The target is tRNA 2-thiouridine synthesizing protein B from Pseudoalteromonas.

Target sequence: MSTLHIISSIKACDQLQFVSHQDTILLCNDGCFGQTRISAGDANVVMLQTCASARGIVPEAGVKLISDKDWVELTINMKNSITW

Starting minibinder sequence: QLERLKEELFKRLNAIERKVIEKAKSRGDEEFYEKHMRAVNTFRREIEEMTEEFYLDLPTLLSILLEMVN

Co-folded model of the target and the binder:
Amino acid sequence: MSTLHIISSIKACDQLQFVSHQDTILLCNDGCFGQTRISAGDANVVMLQTCASARGIVPEAGVKLISDKDWVELTINMKNSITW
Amino acid sequence: QLERLKEELFKRLNAIERKVIEKAKSRGDEEFYEKHMRAVNTFRREIEEMTEEFYLDLPTLLSILLEMVN
Repeated sequence: MSTLHIISSIKACDQLQFVSHQDTILLCNDGCFGQTRISAGDANVVMLQTCASARGIVPEAGVKLISDKDWVELTINMKNSITW
Repeated sequence: QLERLKEELFKRLNAIERKVIEKAKSRGDEEFYEKHMRAVNTFRREIEEMTEEFYLDLPTLLSILLEMVN
């Protein structure tokens, strides 16, 4: 079972729990500033391109940019979604 | 104003939700229903939590969701 974890603030980064290797962590809005703070383990970490561009953030190694379309597809296709 | 934008976005999302229900019923497709309703509920929460400082491109996201429902 795979979960999409939505992180939209720096505070949410500190609240993130229950991440498994099958999960995906989406960084959006001010959550993009937290790419070095989260405890992702082996989970996929992705960042919304429009949010990163608006903030002048360059993704770190291992963090992939995704489009709005990719986010909608993830939401439809993942088994569960949690907004922290 | 933010409140007016939220009202418009909720109306668009509600229309998408009705379409998901209609299509799931006509197809007898429970998996289609569950998957697309998850997306509807995710974006409803995003609209509810939208502020002037934390603005996602929700109009574009809803347009993409509608396209995938169609």

Every structure here is computed, and every verdict on binding comes from a prediction rather than a measurement.

## Design 1: p.Ala39Ser

With p.Ala39Ser in place, the binder's hold on the target is predicted to tighten greatly. Ala39, in the binder's second helix, rests against target Thr75. Serine keeps that contact, reaches target Ile76 and adds a hydrogen bond to Thr75. Its hydroxyl probably helps by supplying a polar partner with little extra bulk. This design becomes the running best.

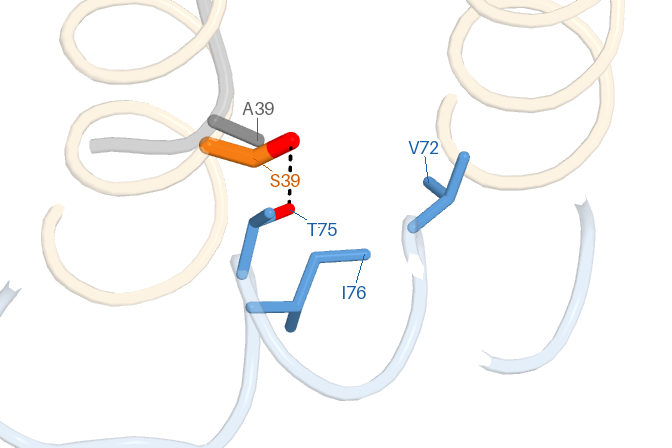
The p.Ala39Ser swap, with the old side chain in gray, the new one in orange, and target Val72, Thr75 and Ile76 in blue. In every panel, a dashed line is a polar contact in that particular model; only those that persist from model to model count as bonds in the text.

## Design 2: p.Lys35Gln and p.Ile64Ala

Together, p.Lys35Gln and p.Ile64Ala greatly weaken predicted binding. In the second helix, glutamine touches target Ile76 as lysine does. In the third, Ile64 spans target Asp68, Lys69 and Val72, whereas alanine reaches only Val72. That lost packing is a plausible cause, although neither swap is tested alone.

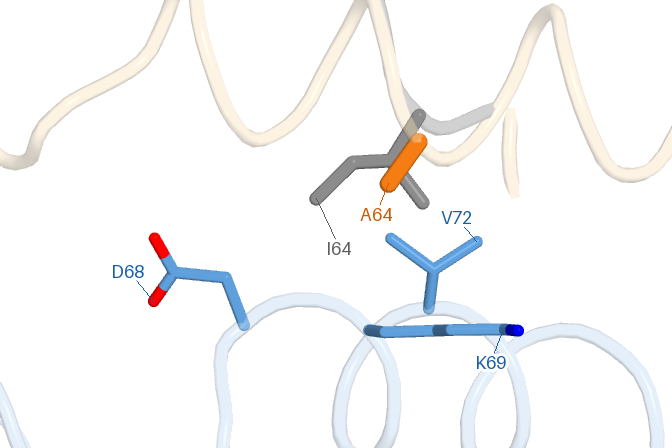
The p.Ile64Ala swap beside target Asp68, Lys69 and Val72.

## Design 3: p.Thr51Ser

Following p.Thr51Ser, the complex is predicted to be less stable. Neither residue makes steady contact with the target from this binder loop, so direct contacts do not explain the loss.

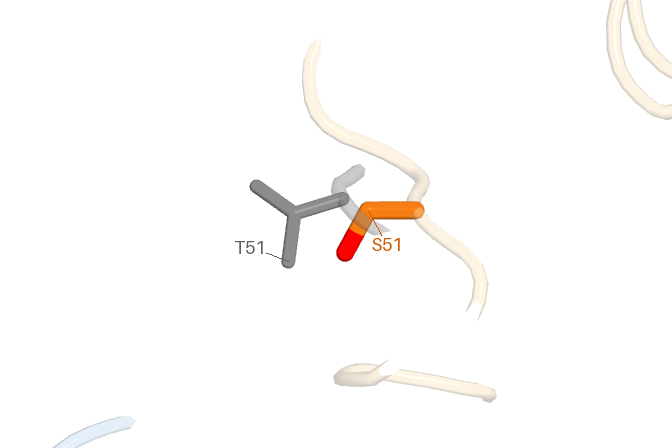
The p.Thr51Ser swap, with no target residue near enough to draw.

## Design 4: p.Lys35Asp and p.His36Ile

The variant carrying p.Lys35Asp and p.His36Ile is expected to bind far less strongly. Both original residues lie against target Ile76. The variant cannot be placed reliably on the target, so its contacts are unknown. The charge reversal, the branched isoleucine or both may disturb this patch.

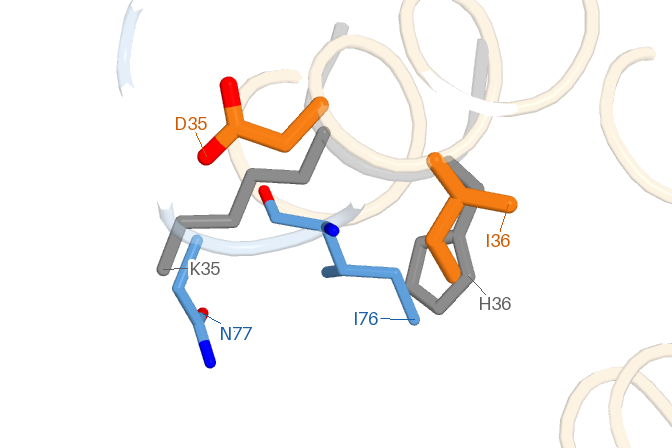
The p.Lys35Asp and p.His36Ile swaps laid onto the earlier pose, near target Ile76 and Asn77.

## Design 5: p.Phe54Lys and p.Leu65Ile

For p.Phe54Lys with p.Leu65Ile, the prediction is a much worse binder. In the third helix, Phe54 only grazes target Asn29, while Leu65 sits against target Val72 and Ile76. No dependable pose emerges for the variant. One swap trades an aromatic ring for a charge and the other reshapes a hydrophobic contact, and either could be responsible.

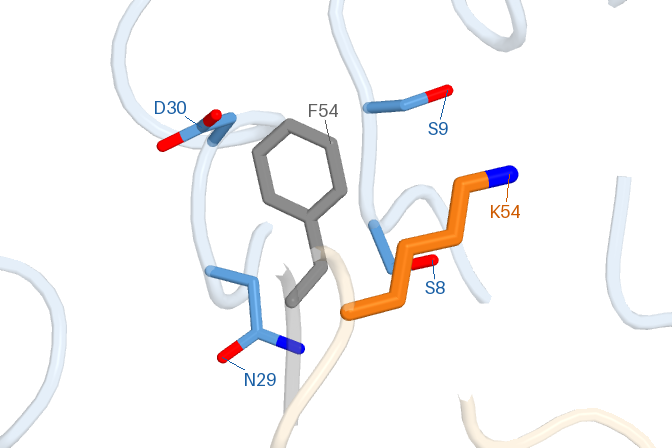
The p.Phe54Lys swap with target Ser8, Ser9, Asn29 and Asp30.

## Design 6: p.Ser39Gln

After p.Ser39Gln, the binder is predicted to hold the target far more loosely than the running best does. Serine fits against target Thr75 and Ile76 and hydrogen-bonds to Thr75, while the glutamine variant has no trustworthy placement. Glutamine can form hydrogen bonds too, so its greater length is the likelier problem.

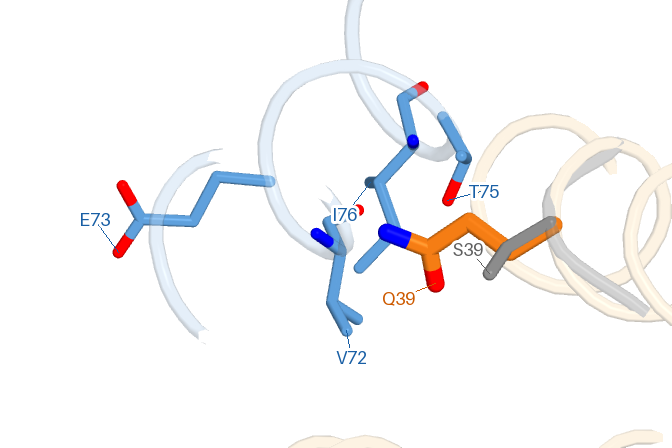
The p.Ser39Gln swap laid onto the earlier pose, near target Val72, Glu73, Thr75 and Ile76.

## Design 7: p.Leu61Glu

With p.Leu61Glu present, the binder's hold is expected to loosen sharply. Leu61, in the third helix, lies against target Asp68 and Trp71. The variant's pose is uncertain, but a carboxylate here would probably be repelled by the aspartate and poorly solvated beside the aromatic ring.

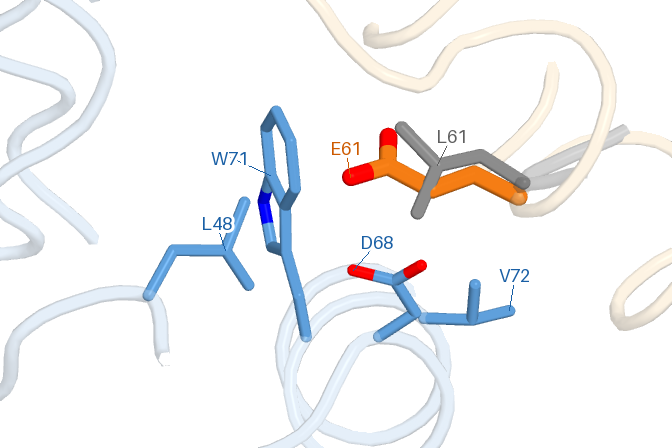
The p.Leu61Glu swap laid onto the earlier pose, near target Leu48, Asp68, Trp71 and Val72.

## Design 8: p.Leu61Ala

The p.Leu61Ala swap strengthens predicted binding. Alanine keeps leucine's contact with target Trp71 and gives up target Asp68, which binder Thr60 now touches. A smaller nonpolar side chain may let the helix settle more comfortably, even though some packing is lost elsewhere. The swap joins p.Ala39Ser in the running best.

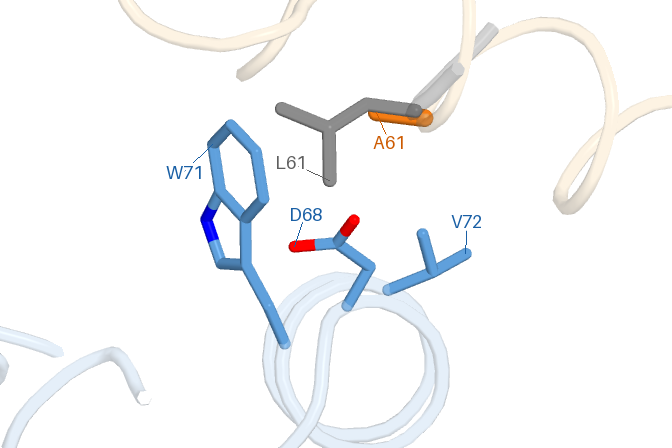
The p.Leu61Ala swap beside target Asp68, Trp71 and Val72.

## Design 9: p.Glu49Met and p.Glu53Asp

Following p.Glu49Met and p.Glu53Asp, the modelled complex is more stable. Glu49, in the second helix, has no steady partner on the target, whereas methionine reaches target Thr83. Position 53, in the third helix, makes no lasting contact before or after. The new packing may explain the gain, but the two effects cannot be separated. Both swaps are carried forward.

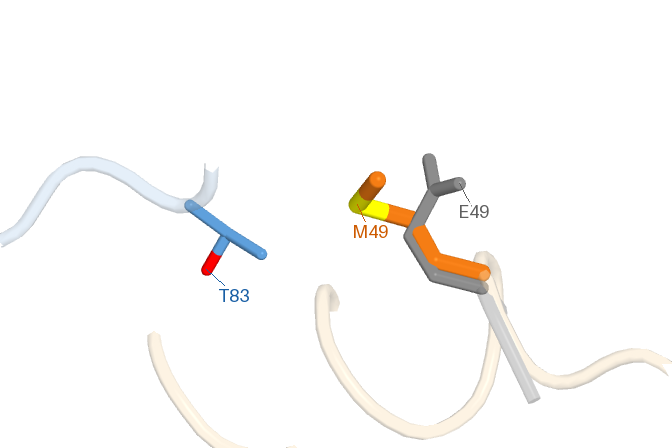
The p.Glu49Met swap beside target Thr83.

## Design 10: p.Ser39Ala

The p.Ser39Ala variant is predicted to bind much less strongly. Alanine still touches target Thr75 and Ile76, but the hydrogen bond to Thr75 is gone. Because this packing survives, the comparison suggests that serine's value lies in its hydroxyl.

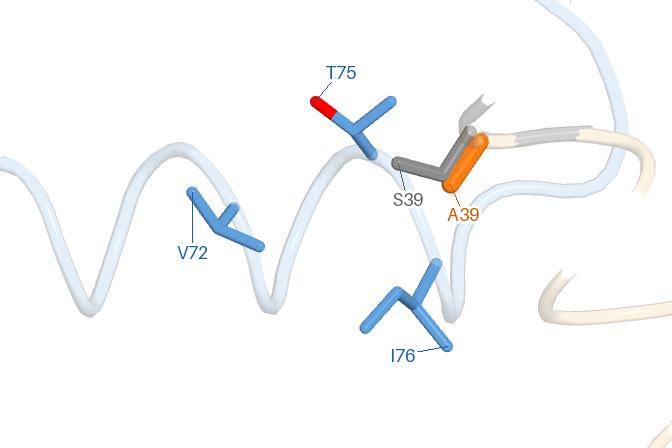
The p.Ser39Ala swap with target Val72, Thr75 and Ile76.

## Design 11: p.Lys35Thr

For p.Lys35Thr, the computed verdict is a far worse binder. Lysine lies against target Ile76, while threonine only brushes that residue and neighbouring Thr75. Lysine has a long hydrocarbon stem beneath its charge, and a short, branched residue probably cannot replace that reach.

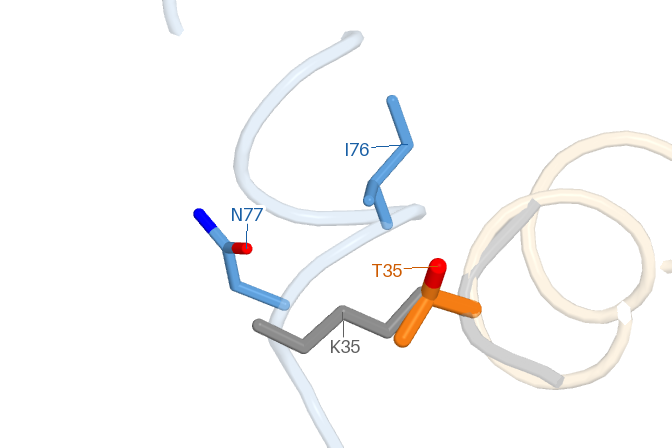
The p.Lys35Thr swap near target Ile76 and Asn77.

## Design 12: p.Arg38Met

After p.Arg38Met, the binder is expected to hold on about as tightly as the running best does. Arg38, in the second helix, touches Lys79 in a target loop, bringing positive charges together. Methionine avoids that pairing and touches target Asn80 instead. Gains and losses may cancel, and arginine stays.

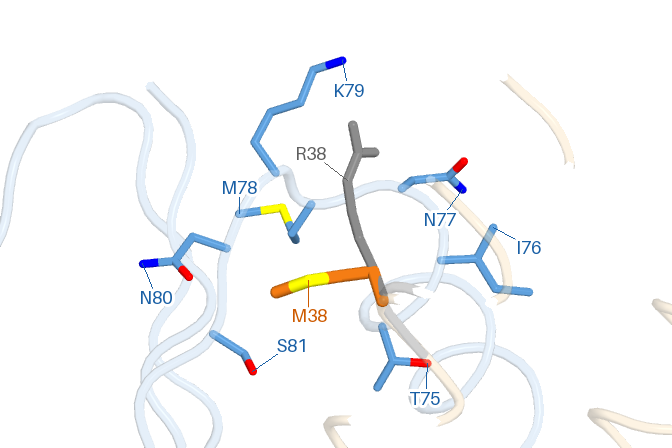
The p.Arg38Met swap alongside the target stretch from Thr75 to Ser81.

## Design 13: p.Pro59Lys

With p.Pro59Lys in place, the binder's hold is predicted to tighten. Neither residue steadily touches the target, so the effect is probably indirect. Proline restricts the backbone, and replacing it may let the third helix adjust. Elsewhere, binder Arg38 gains hydrogen bonds to the backbone of target Ile76 and Met78, while binder Leu56 leaves target Cys28 and Trp71. This is the new running best.

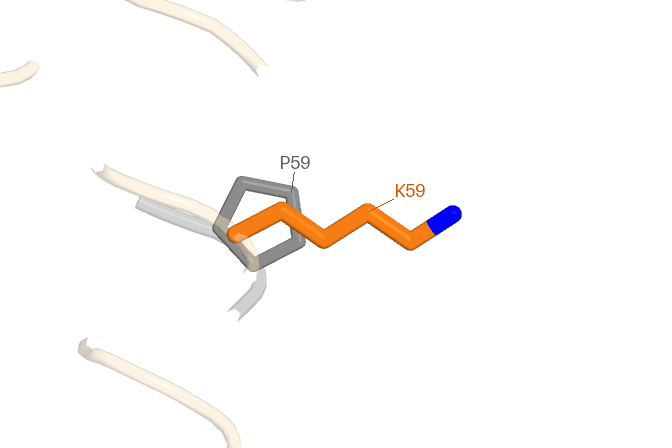
The p.Pro59Lys swap, with no target residue close enough to show.

## Design 14: p.Glu46Lys

The p.Glu46Lys swap greatly weakens predicted binding. Glu46, in the second helix, touches the target strand residues Ile6 and Thr83 and hydrogen-bonds to Thr83. Lysine keeps Ile6 but leaves Thr83, touching target Trp71 and bonding to target Ser8 and Asn29. Binder Arg45 also loses its hydrogen bonds to target Ser81. The positive charge may unsettle this region in a way that new contacts cannot offset.

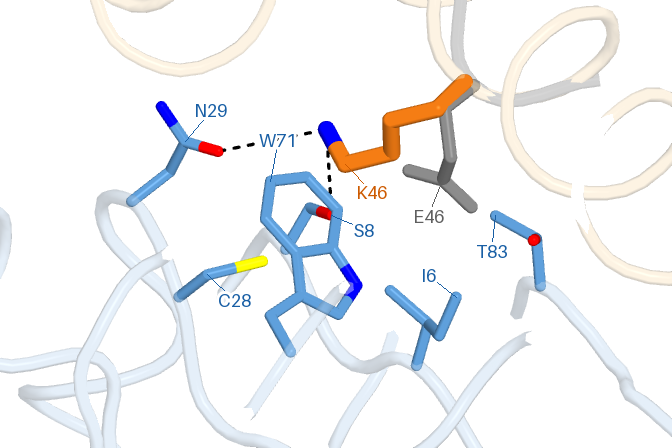
The p.Glu46Lys swap among target Ile6, Ser8, Cys28, Asn29, Trp71 and Thr83.

## Design 15: p.Glu46Met

Following p.Glu46Met, the complex is predicted to be about equally stable. Methionine also gives up the bond to target Thr83, and lies against target Ile6 and Trp71. Hydrophobic packing seems to compensate, so a negative charge is apparently not essential here. The running best keeps glutamate.

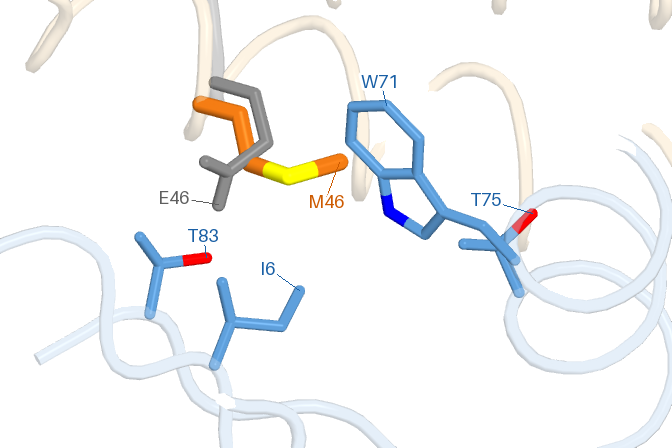
The p.Glu46Met swap among target Ile6, Trp71, Thr75 and Thr83.

## Design 16: p.Arg38Val and p.Ile64Gln

The variant with p.Arg38Val and p.Ile64Gln is expected to bind far less strongly. Valine touches target Asn80 but lacks arginine's bonds to the target backbone. Glutamine keeps target Lys69 and Val72 while losing target Asp68. Binder Ser39 also loses its bond to target Thr75. Valine's short reach, glutamine's polarity or both could be to blame.

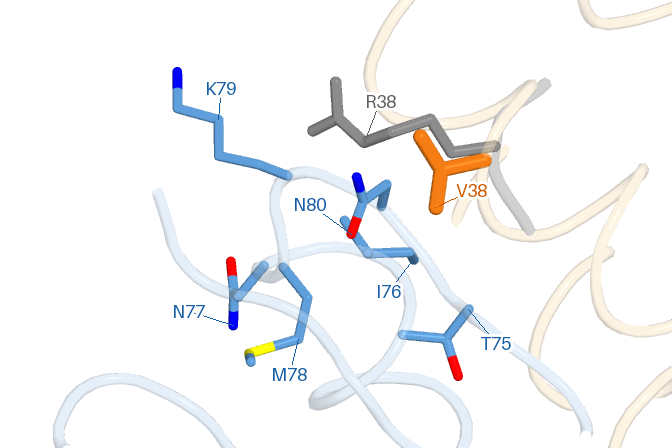
The p.Arg38Val swap alongside the target stretch from Thr75 to Asn80.

## Design 17: p.Ser39Ala

For p.Ser39Ala, now in a binder carrying Lys59, the prediction is worse binding. Alanine again keeps the packing against target Thr75 and Ile76 and loses the hydrogen bond. The penalty is milder than in design 10, a reminder that the cost of a swap can depend on the surrounding sequence.

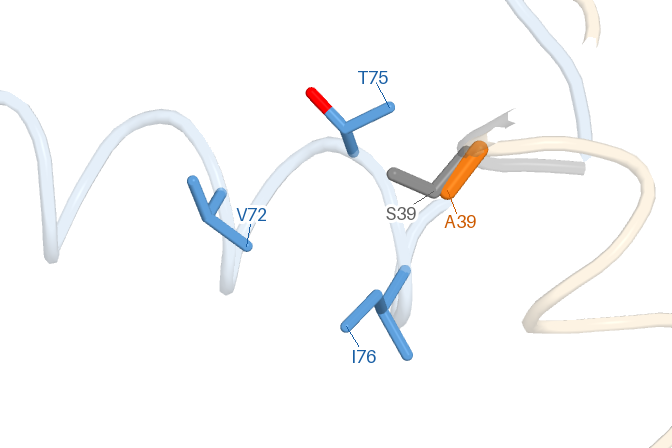
The p.Ser39Ala swap beside target Val72, Thr75 and Ile76.

## Design 18: p.Met49Arg

After p.Met49Arg, the modelled binder holds on about as tightly as the running best does. Both long side chains lie against target Thr83. Arginine adds a hydrogen bond to the backbone of target Trp84, which perhaps gains little over bonding to water. Methionine stays.

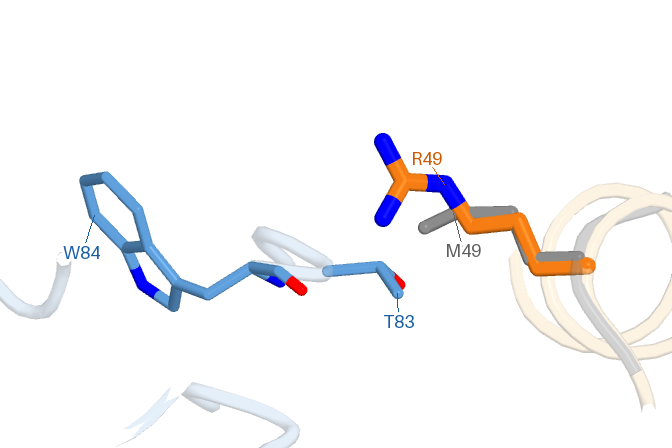
The p.Met49Arg swap near target Thr83 and Trp84.

## Design 19: p.Phe54Asp and p.Asp57Glu

With p.Phe54Asp and p.Asp57Glu present, the binder's hold is predicted to loosen. In the running best, Phe54 rests against target Cys28, Asn29 and Trp71, whereas aspartate offers only a hydrogen bond to Asn29. Further along the third helix, Glu57 retains Asp57's bond to target Thr50 and its closeness to the like-charged target Asp68, and also reaches target Leu48. Lost aromatic packing is a plausible cause, though neither swap is isolated.

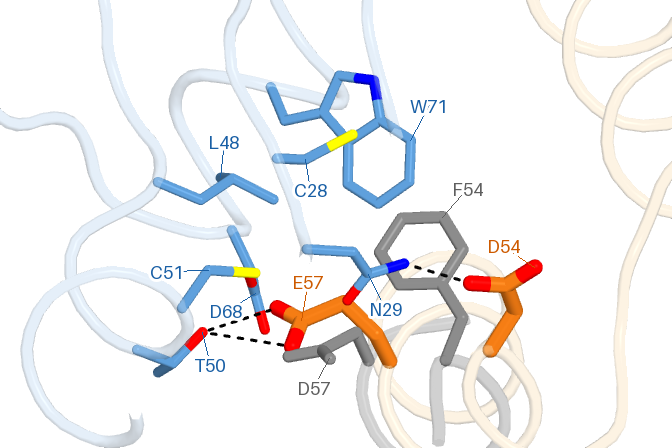
The p.Phe54Asp and p.Asp57Glu swaps with target Cys28, Asn29, Leu48, Thr50, Asp68 and Trp71.

## The overall best

Design 13 ranks highest, with predicted binding far better than that of the start and a confidently modelled interface. It carries p.Ala39Ser, p.Glu49Met, p.Glu53Asp, p.Pro59Lys and p.Leu61Ala.

Final sequence: QLERLKEELFKRLNAIERKVIEKAKSRGDEEFYEKHMRSVNTFRREIEMMTEDFYLDLKTALSILLEMVN

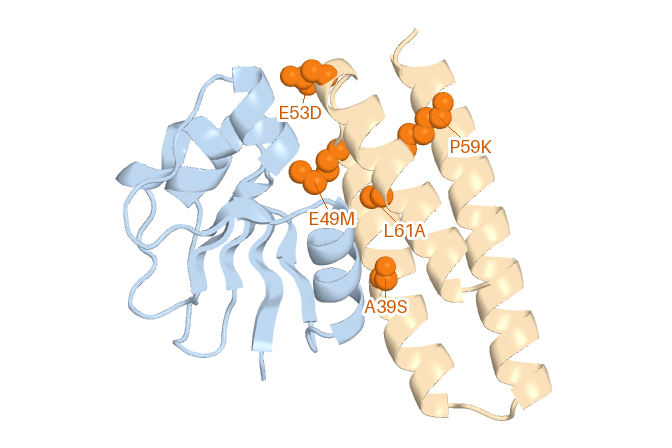
The whole final complex, with the target in pale blue, the binder in pale orange and the side chains that differ from the start as orange spheres.

## What this target wants

The predictions favor a binder whose second and third helices cover target Trp71, Val72, Thr75 and Ile76. The clearest preference is for a small hydroxyl at binder position 39, where serine bonds to target Thr75 and outranks alanine and glutamine. They also favor lysine's long side chain at 35 and a small nonpolar residue at 61. Binder Phe43, Phe54, Ile64, Leu65 and Met68 supply hydrophobic packing, although none is tested alone.

Toward the target's strands, binder Thr42 and Arg45 hydrogen-bond to target Ser81. Nearby binder positions allow a choice of long side chains: arginine or methionine at 38 and 49, and glutamate or methionine at 46. Away from direct contact, the predictions prefer lysine to proline at 59 and threonine to serine at 51.

The single swaps they most clearly disfavor put threonine at binder position 35, alanine or glutamine at 39, lysine at 46 or glutamate at 61. Paired swaps also argue, less directly, against putting a charge at 54 and against making 64 small or polar.